The starting design is a 78-residue minibinder modelled against an archaeal TATA-box-binding protein.

Target sequence: MMSGLETIVENQVFRFITPVSLDSDTIVNEAGAVRSGSFLVKQMRAPPYTILIDSANGSITVHGSTKEVLARMAVSELLLGLGLPDSGLKTEIGPVTSSCSMPHSLDLERAADALSSARMEQALDAIRIADMRHELEVLVFRNGRTVIVGAISQRIAQRAAEYWMKRFQRLRLFIEG

Starting binder sequence: GLLNFPVFSFNGKTFILALFFDEDKKEYYVILYDADSKKSYKFIVDPETRTVTVVNEEYKDLGIPDEFVFQNIFELFR

Structure prediction before any mutation:
């Protein structure tokens, strides 16, 4: 019955707000960050996170992590390495973006016609579905690769992926071959 | 066709880098897609020379540091 459809978390943004005053010159000189626009960018090697620092706001955003505890550890190491306390961090957790692969290619043109919630996204060779049931959006590429945007959790993203797979099957929108 | 589509966030917005190979031109290209505004920005990429040709400079209006954009583009080829 189940096709074995599995969602993978591709991205979750973790933003940490420190109450501690951050000095941009110190971060550049002592933590190995570089200036880029209004941000300081620190590229880590292990793990390969990218840390974006807005020193004026005390905002430290971690990219490349899908686990809050690991992202927090990276921020803590940064602050402690600068001789600053890592206490008082406030965490802002953004939505989860997940991916999966449908079992077959999708007939995008028929899907856009058959589904009132779907629109063709020409630049991506994909359809974009407004999923009001799960309060998220789904992008399905012609080859069946799928991105689920805006889910509050991986569990919800998984449910949405399974829902749309079953619906594409029932409407015979897959191209088997 | 589509080869890869990593996702990243910046300043609360979700972006998708969709990697394609153009069979006619024998070249890779990347679509940076802003999932919130539904706008797209195209880059032509040569992974051997690590060269990115920007087709439309309007992506700079997004306010994402160029280093971050290009690092994410090159990660598509790892």
């Amino acid at each position: 019955m189940m096709s074995g459809l599995e969602t993978i978390v591709e991205n979750q943004v973790f933003r940490f707000i420190t109450p501690v005053s951050l000095d941009s010159d110190t971060i550049v000189n002592e933590a190995g960050a570089v200036r880029s626009g209004s941000f300081l960018v620190k590229q880590m090697r292990a793990p390969p996170y990218t840390i974006l620092i807005d020193s004026a706001n005390g905002s430290i955003t971690v990219h490349g992590s899908t686990k809050e505890v690991l992202a927090r550890m990276a921020v803590s190491e940064l602050l402690l390495g600068l001789g600053l306390p890592d206490s008082g961090l406030k965490t802002e957790i953004g939505p989860v973006t997940s991916s999966c692969s449908m079992p077959h290619s999708l007939d995008l043109e028929r899907a856009a016609d058959a589904l009132s919630s779907a629109r063709m996204e020409q630049a991506l060779d994909a359809i974009r579905i407004a999923d009001m049931r799960h309060e998220l959006e789904v992008l399905v590429f012609r080859n069946g690769r799928t991105v689920i945007v805006g889910a509050i959790s991986q569990r919800i993203a998984q449910r949405a992926a399974e829902y749309w797979m079953k619906r594409f099957q029932r409407l015979r929108l897959f191209i088997e071959g | 066709g589509l080869l890869n589509f990593p996702v990243f966030s910046f300043n609360g917005k979700t972006f998708i880098l969709a990697l394609f190979f153009d069979e006619d031109k024998k070249e890779y290209y990347v679509i940076l897609y802003d999932a919130d505004s539904k706008k797209s920005y195209k880059f032509i990429v040569d992974p051997e020379t690590r060269t990115v040709t920007v087709v439309n400079e309007e992506y700079k209006d997004l306010g994402i540091p160029d280093e971050f954009v290009f690092q994410n583009i090159f990660e598509l080829f790892r």

The binder lies across the target's β-sheet. On one side, its F5, T14 and I16 meet a largely nonpolar surface around target F141, V147 and V149, while its F20, I31 and Y33 gather around target L124. On the other, binder F10, P65 and F68 cover a patch that includes target F39, T50, L52 and H63. All structures and outcomes described here are determined computationally, not measured by experiment. Each variant is compared with the reference, the best design up to that point.

A18M, in the binder's second strand, is strongly disfavored by the calculation. The alanine rests against target F141, and with methionine the binder can no longer be placed reliably. The longer side chain may simply lack room, and A18 stays.

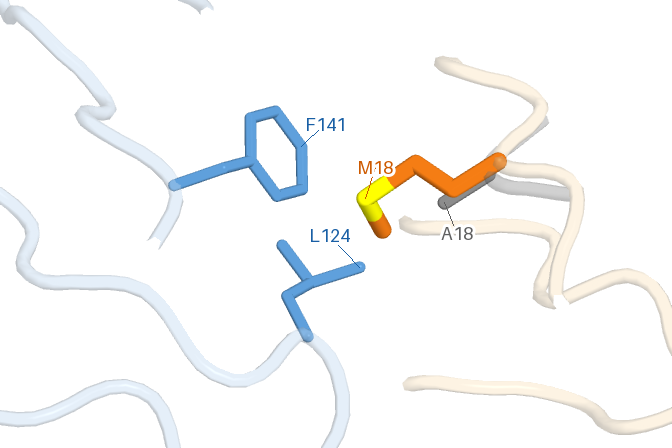
A18M laid onto the earlier design's pose near target L124 and F141, with the old side chain gray, the new one orange and target residues blue. These views use one predicted model apiece and draw its polar contacts as dashes; the description keeps to bonds found in a majority of the models.

With I16H, on the same strand, predicted affinity falls sharply. Isoleucine makes a nonpolar contact with target V147, whereas the variant yields no trustworthy binding geometry. A polar ring probably suits this greasy surface poorly.

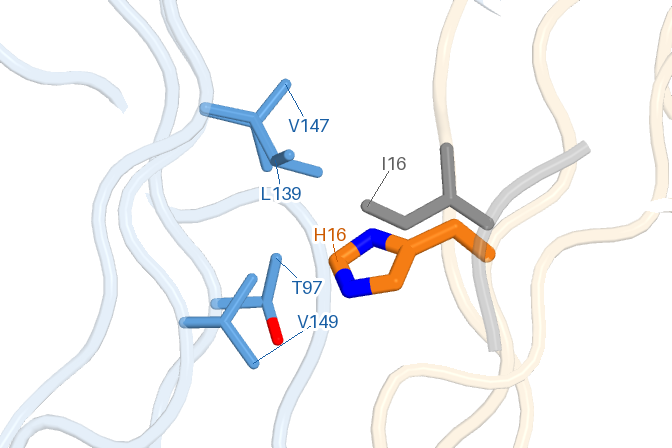
I16H beside target T97, L139, V147 and V149.

N72L, in the binder's second helix, is expected to help and becomes the reference. Neither side chain touches the target consistently, although binder P65 gains a contact with target V41. Leucine generally suits a helix better than asparagine does, so the benefit may be indirect.

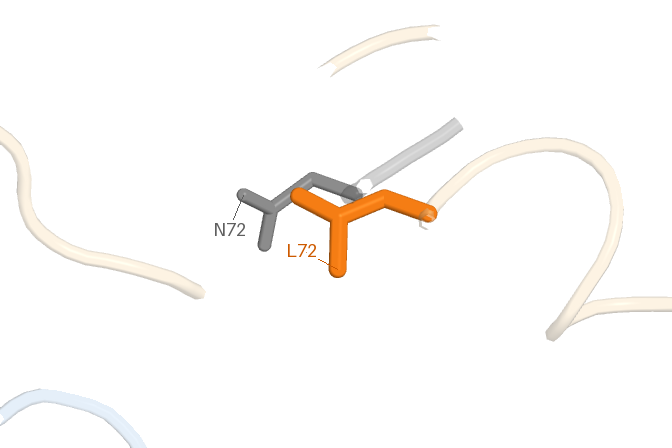
N72L, with no target residue close enough to be drawn.

The first-strand swap S9K comes out far behind in the prediction. Serine hydrogen-bonds to target N11 and, through the backbone, to target H63. Lysine gives up both bonds and leans on target V13 and P95, while binder I16 and P65 lose target V147 and V41, respectively. The long chain appears to disturb how the binder is seated.

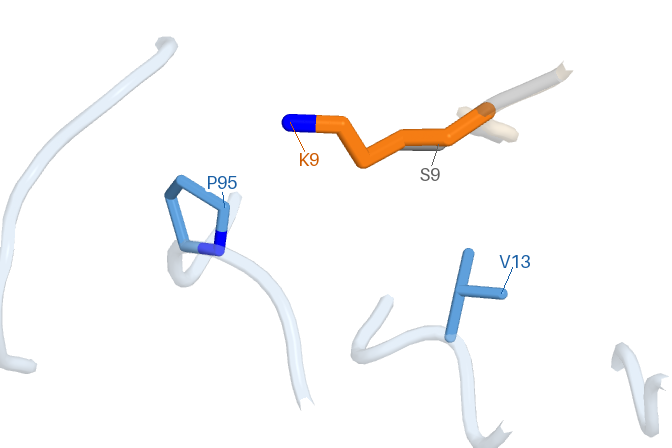
S9K near target V13 and P95, with the old binder laid onto the new pose.

P65H, in the loop before the second helix, is expected to hurt. Proline touches target S36 and V41, but histidine retains only S36. The compact, nonpolar proline seems the better partner for the valine, and it is kept.

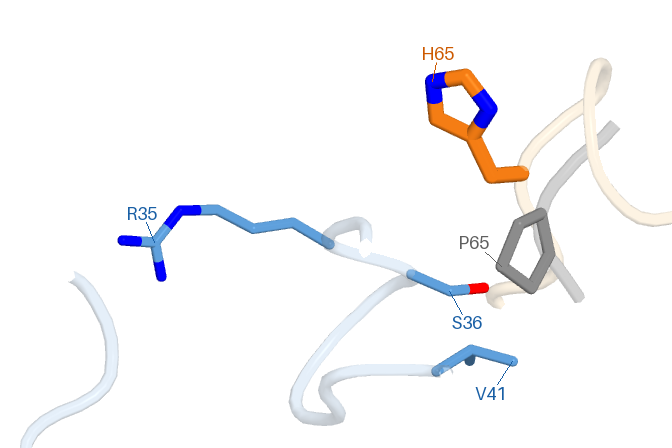
P65H with target R35, S36 and V41.

Predicted affinity rises with P6E+T51E, and both swaps are carried forward. Neither strand position has a persistent target contact before or after. Elsewhere, binder L2 gains a backbone hydrogen bond to target N143, and binder F5 and A18 pick up target E10 and F141, respectively, while backbone bonds to target H63 and R128 are lost. This suggests a small resettling, which cannot be assigned to either swap alone.

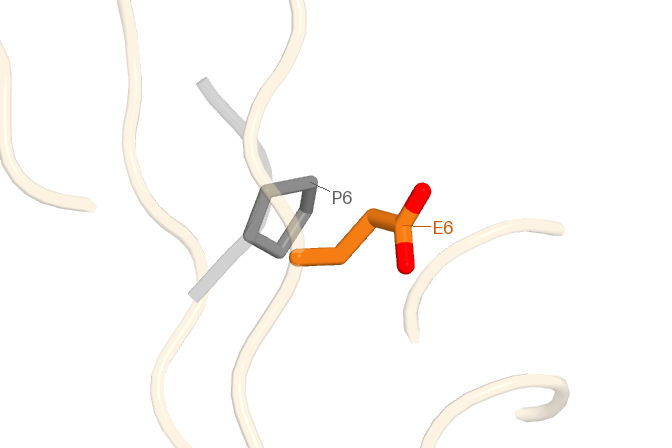
P6E, with no target residue near enough to be shown.

N56D leaves the prediction about where it was and is not adopted. This loop position makes no lasting contact as either amide or acid, and the loss of binder A18's contact with target F141 has no evident cost.

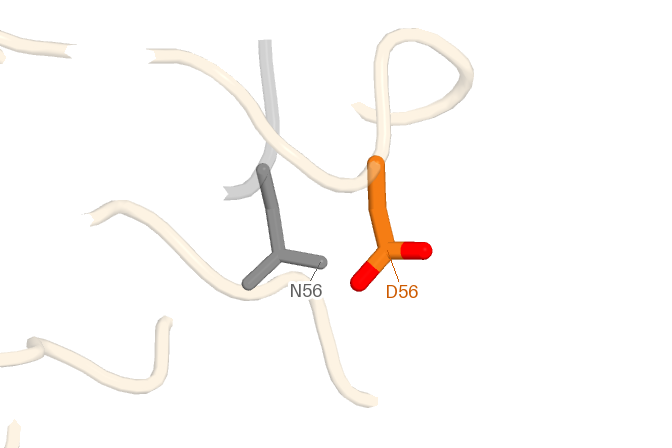
N56D, with no target residue within drawing range.

The calculation disfavors Y33F+A35I. In the third strand, Y33 lies against target E121, L124 and L139 and hydrogen-bonds to target R128; phenylalanine, lacking the hydroxyl, keeps only L124. In the following loop, A35 merely grazes target E137 and V149, whereas isoleucine presses on V149 and makes a backbone hydrogen bond to R128. The contacts recently gained by binder L2, F5 and A18 also disappear. The missing hydroxyl is a plausible cause, but the two swaps are not separated.

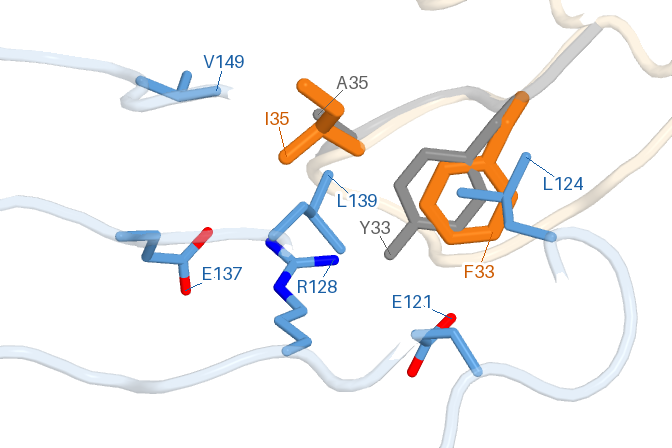
Y33F+A35I among target E121, L124, R128, E137, L139 and V149, with the old binder laid onto the new pose.

Q71I comes out ahead in the prediction and joins the reference. Glutamine at this second-helix position has no settled partner, but isoleucine rests on target Q43 and T50, and binder E67 now reaches target V41. A branched hydrocarbon can cover the nonpolar parts of threonine and glutamine, which probably seats the helix more fully on the sheet.

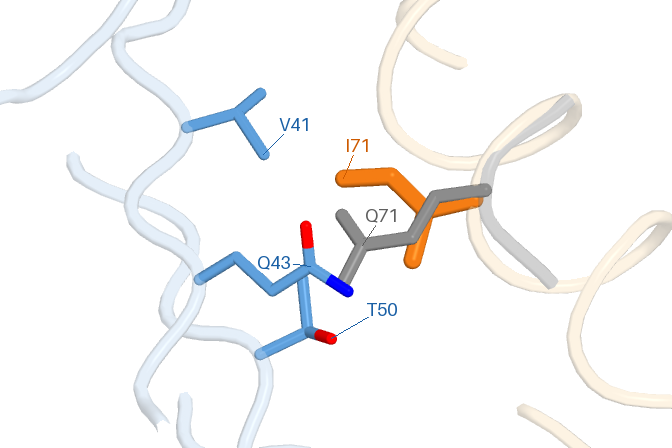
Q71I near target V41, Q43 and T50, with the old binder laid onto the new pose.

F20Y+S40Y makes little difference to predicted affinity, so the reference stands. Y20 preserves the ring's contact with target L124 and adds a hydrogen bond to its backbone, while Y40 leans on target A123, which serine only brushes. Hydrogen bonds to target E121 and R128 also appear, but binder I31 loses target A123 and binder K38 loses its salt bridge to target E137. Gains and losses seem to cancel.

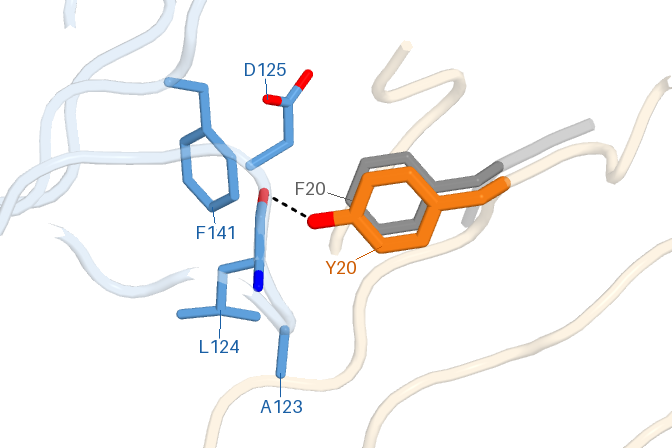
F20Y with target A123, L124, D125 and F141.

V7A is roughly neutral in the calculation and is not retained. The first-strand valine touches target E10, N11 and T97, and alanine reaches only T97. Binder I16 also loses target V147, while binder Y33 gains a hydrogen bond to target E137. Valine's extra contacts, both with polar residues, may be worth little, or the new bond may compensate.

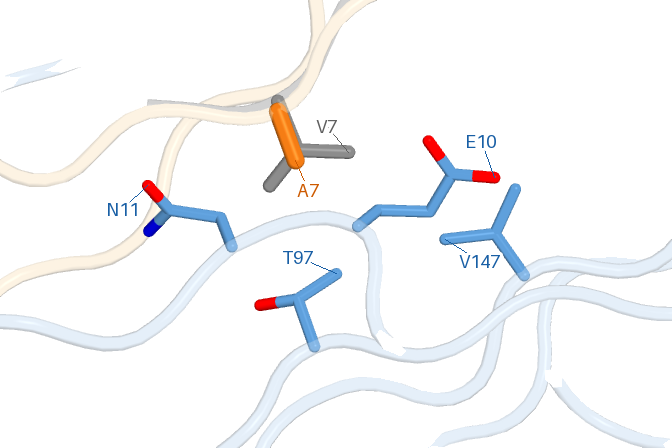
V7A beside target E10, N11, T97 and V147.

Predicted affinity falls with F5W. Phenylalanine sits among target E10, S99, R145 and V147. Tryptophan here loses R145, and binder V7 parts from target E10. The larger ring may fit less well and unsettle the first strand.

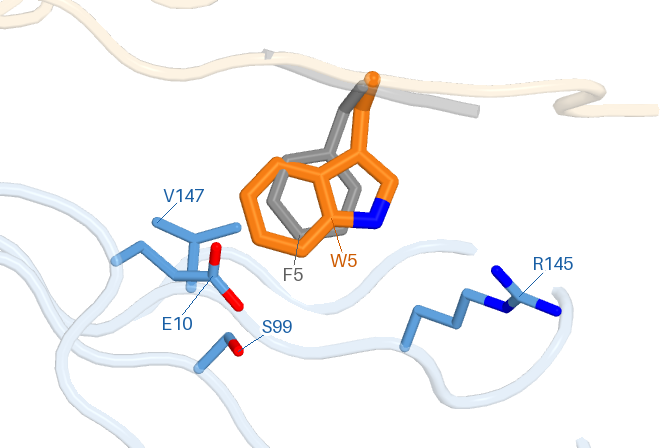
F5W among target E10, S99, R145 and V147.

A18M, now made in the current reference, again comes out far behind in the prediction. Alanine only skims target L124 and F141, and methionine engages both. However, binder L2 and V7 lose target R145 and E10, respectively, and binder S9 loses its hydrogen bond to target N11. Bulk here apparently props the neighboring strand away from the target, in keeping with the earlier result.

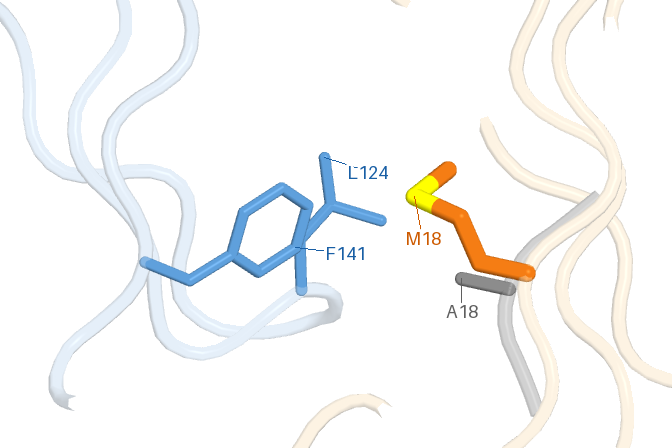
A18M with target L124 and F141.

Y33I is expected to hurt badly. Isoleucine holds on to target L124 but forfeits tyrosine's contacts with target E121 and L139 and its hydrogen bond to target R128. Binder I16 and I31 also lose target V147 and A123, respectively. Both replacements tried at position 33 shed the same partners, suggesting that the site needs the full reach of ring plus hydroxyl.

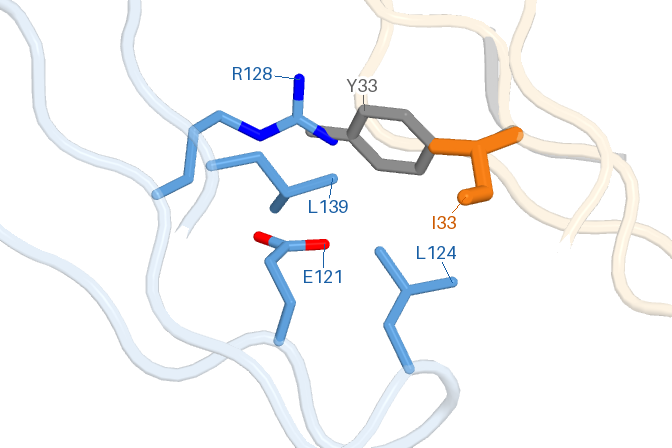
Y33I near target E121, L124, R128 and L139.

F5W+F68S is heavily disfavored by the calculation. This time tryptophan keeps all of phenylalanine's partners, including target R145. In the second helix, F68 covers target T50, L52 and H63, none of which serine holds. Hydrogen bonds from binder E6 and D66 to target H63 and S36 go too, as does binder V7's contact with target N11. Since F5W alone costs less, removal of the F68 ring probably explains the additional drop.

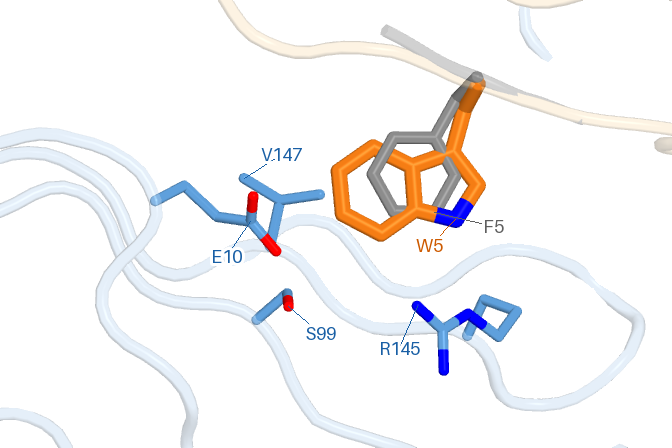
F5W with target E10, S99, R145 and V147, the old binder laid onto the new pose.

The best design overall is P6E+T51E+Q71I+N72L, which comes out far ahead of the start in the prediction and has a confidently modelled interface. In it, binder E6 hydrogen-bonds to target H63 and binder L72 rests against that same histidine, contacts that are not established when those swaps first enter.

Final binder sequence: GLLNFEVFSFNGKTFILALFFDEDKKEYYVILYDADSKKSYKFIVDPETREVTVVNEEYKDLGIPDEFVFILIFELFR

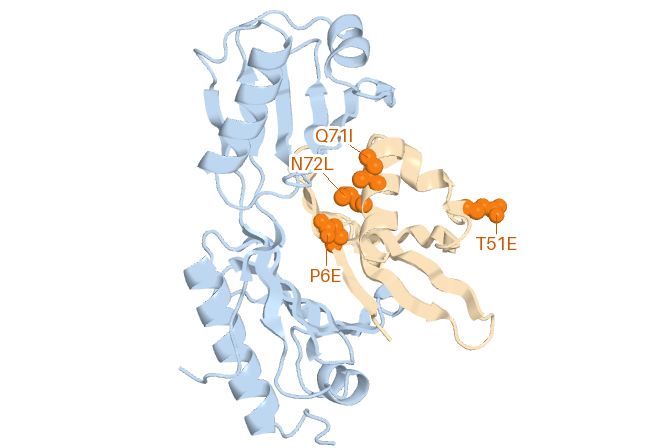
The whole final complex, with the target pale blue, the binder pale orange and the side chains that differ from the start as orange spheres.

Against this target, the predictions favor close nonpolar coverage of the sheet, supported by well-placed hydrogen bonds. On the binder's strands, that means phenylalanine at 5, a small polar side chain at 9 facing target N11, an aliphatic one at 16 over target V147, alanine at 18 beside target F141, and tyrosine at 33 reaching target R128. In and around the second helix, they favor proline at 65, an aromatic ring at 68 and aliphatic residues at 71 and 72, near target T50 and H63. Glutamates at 6 and 51 are favored as a pair, while the swaps tried at 7, 20, 40 and 56 change little. The changes to avoid, by these predictions, are added bulk at 5, 9 or 18, histidine at 16 or 65, and loss of the ring at 33 or 68.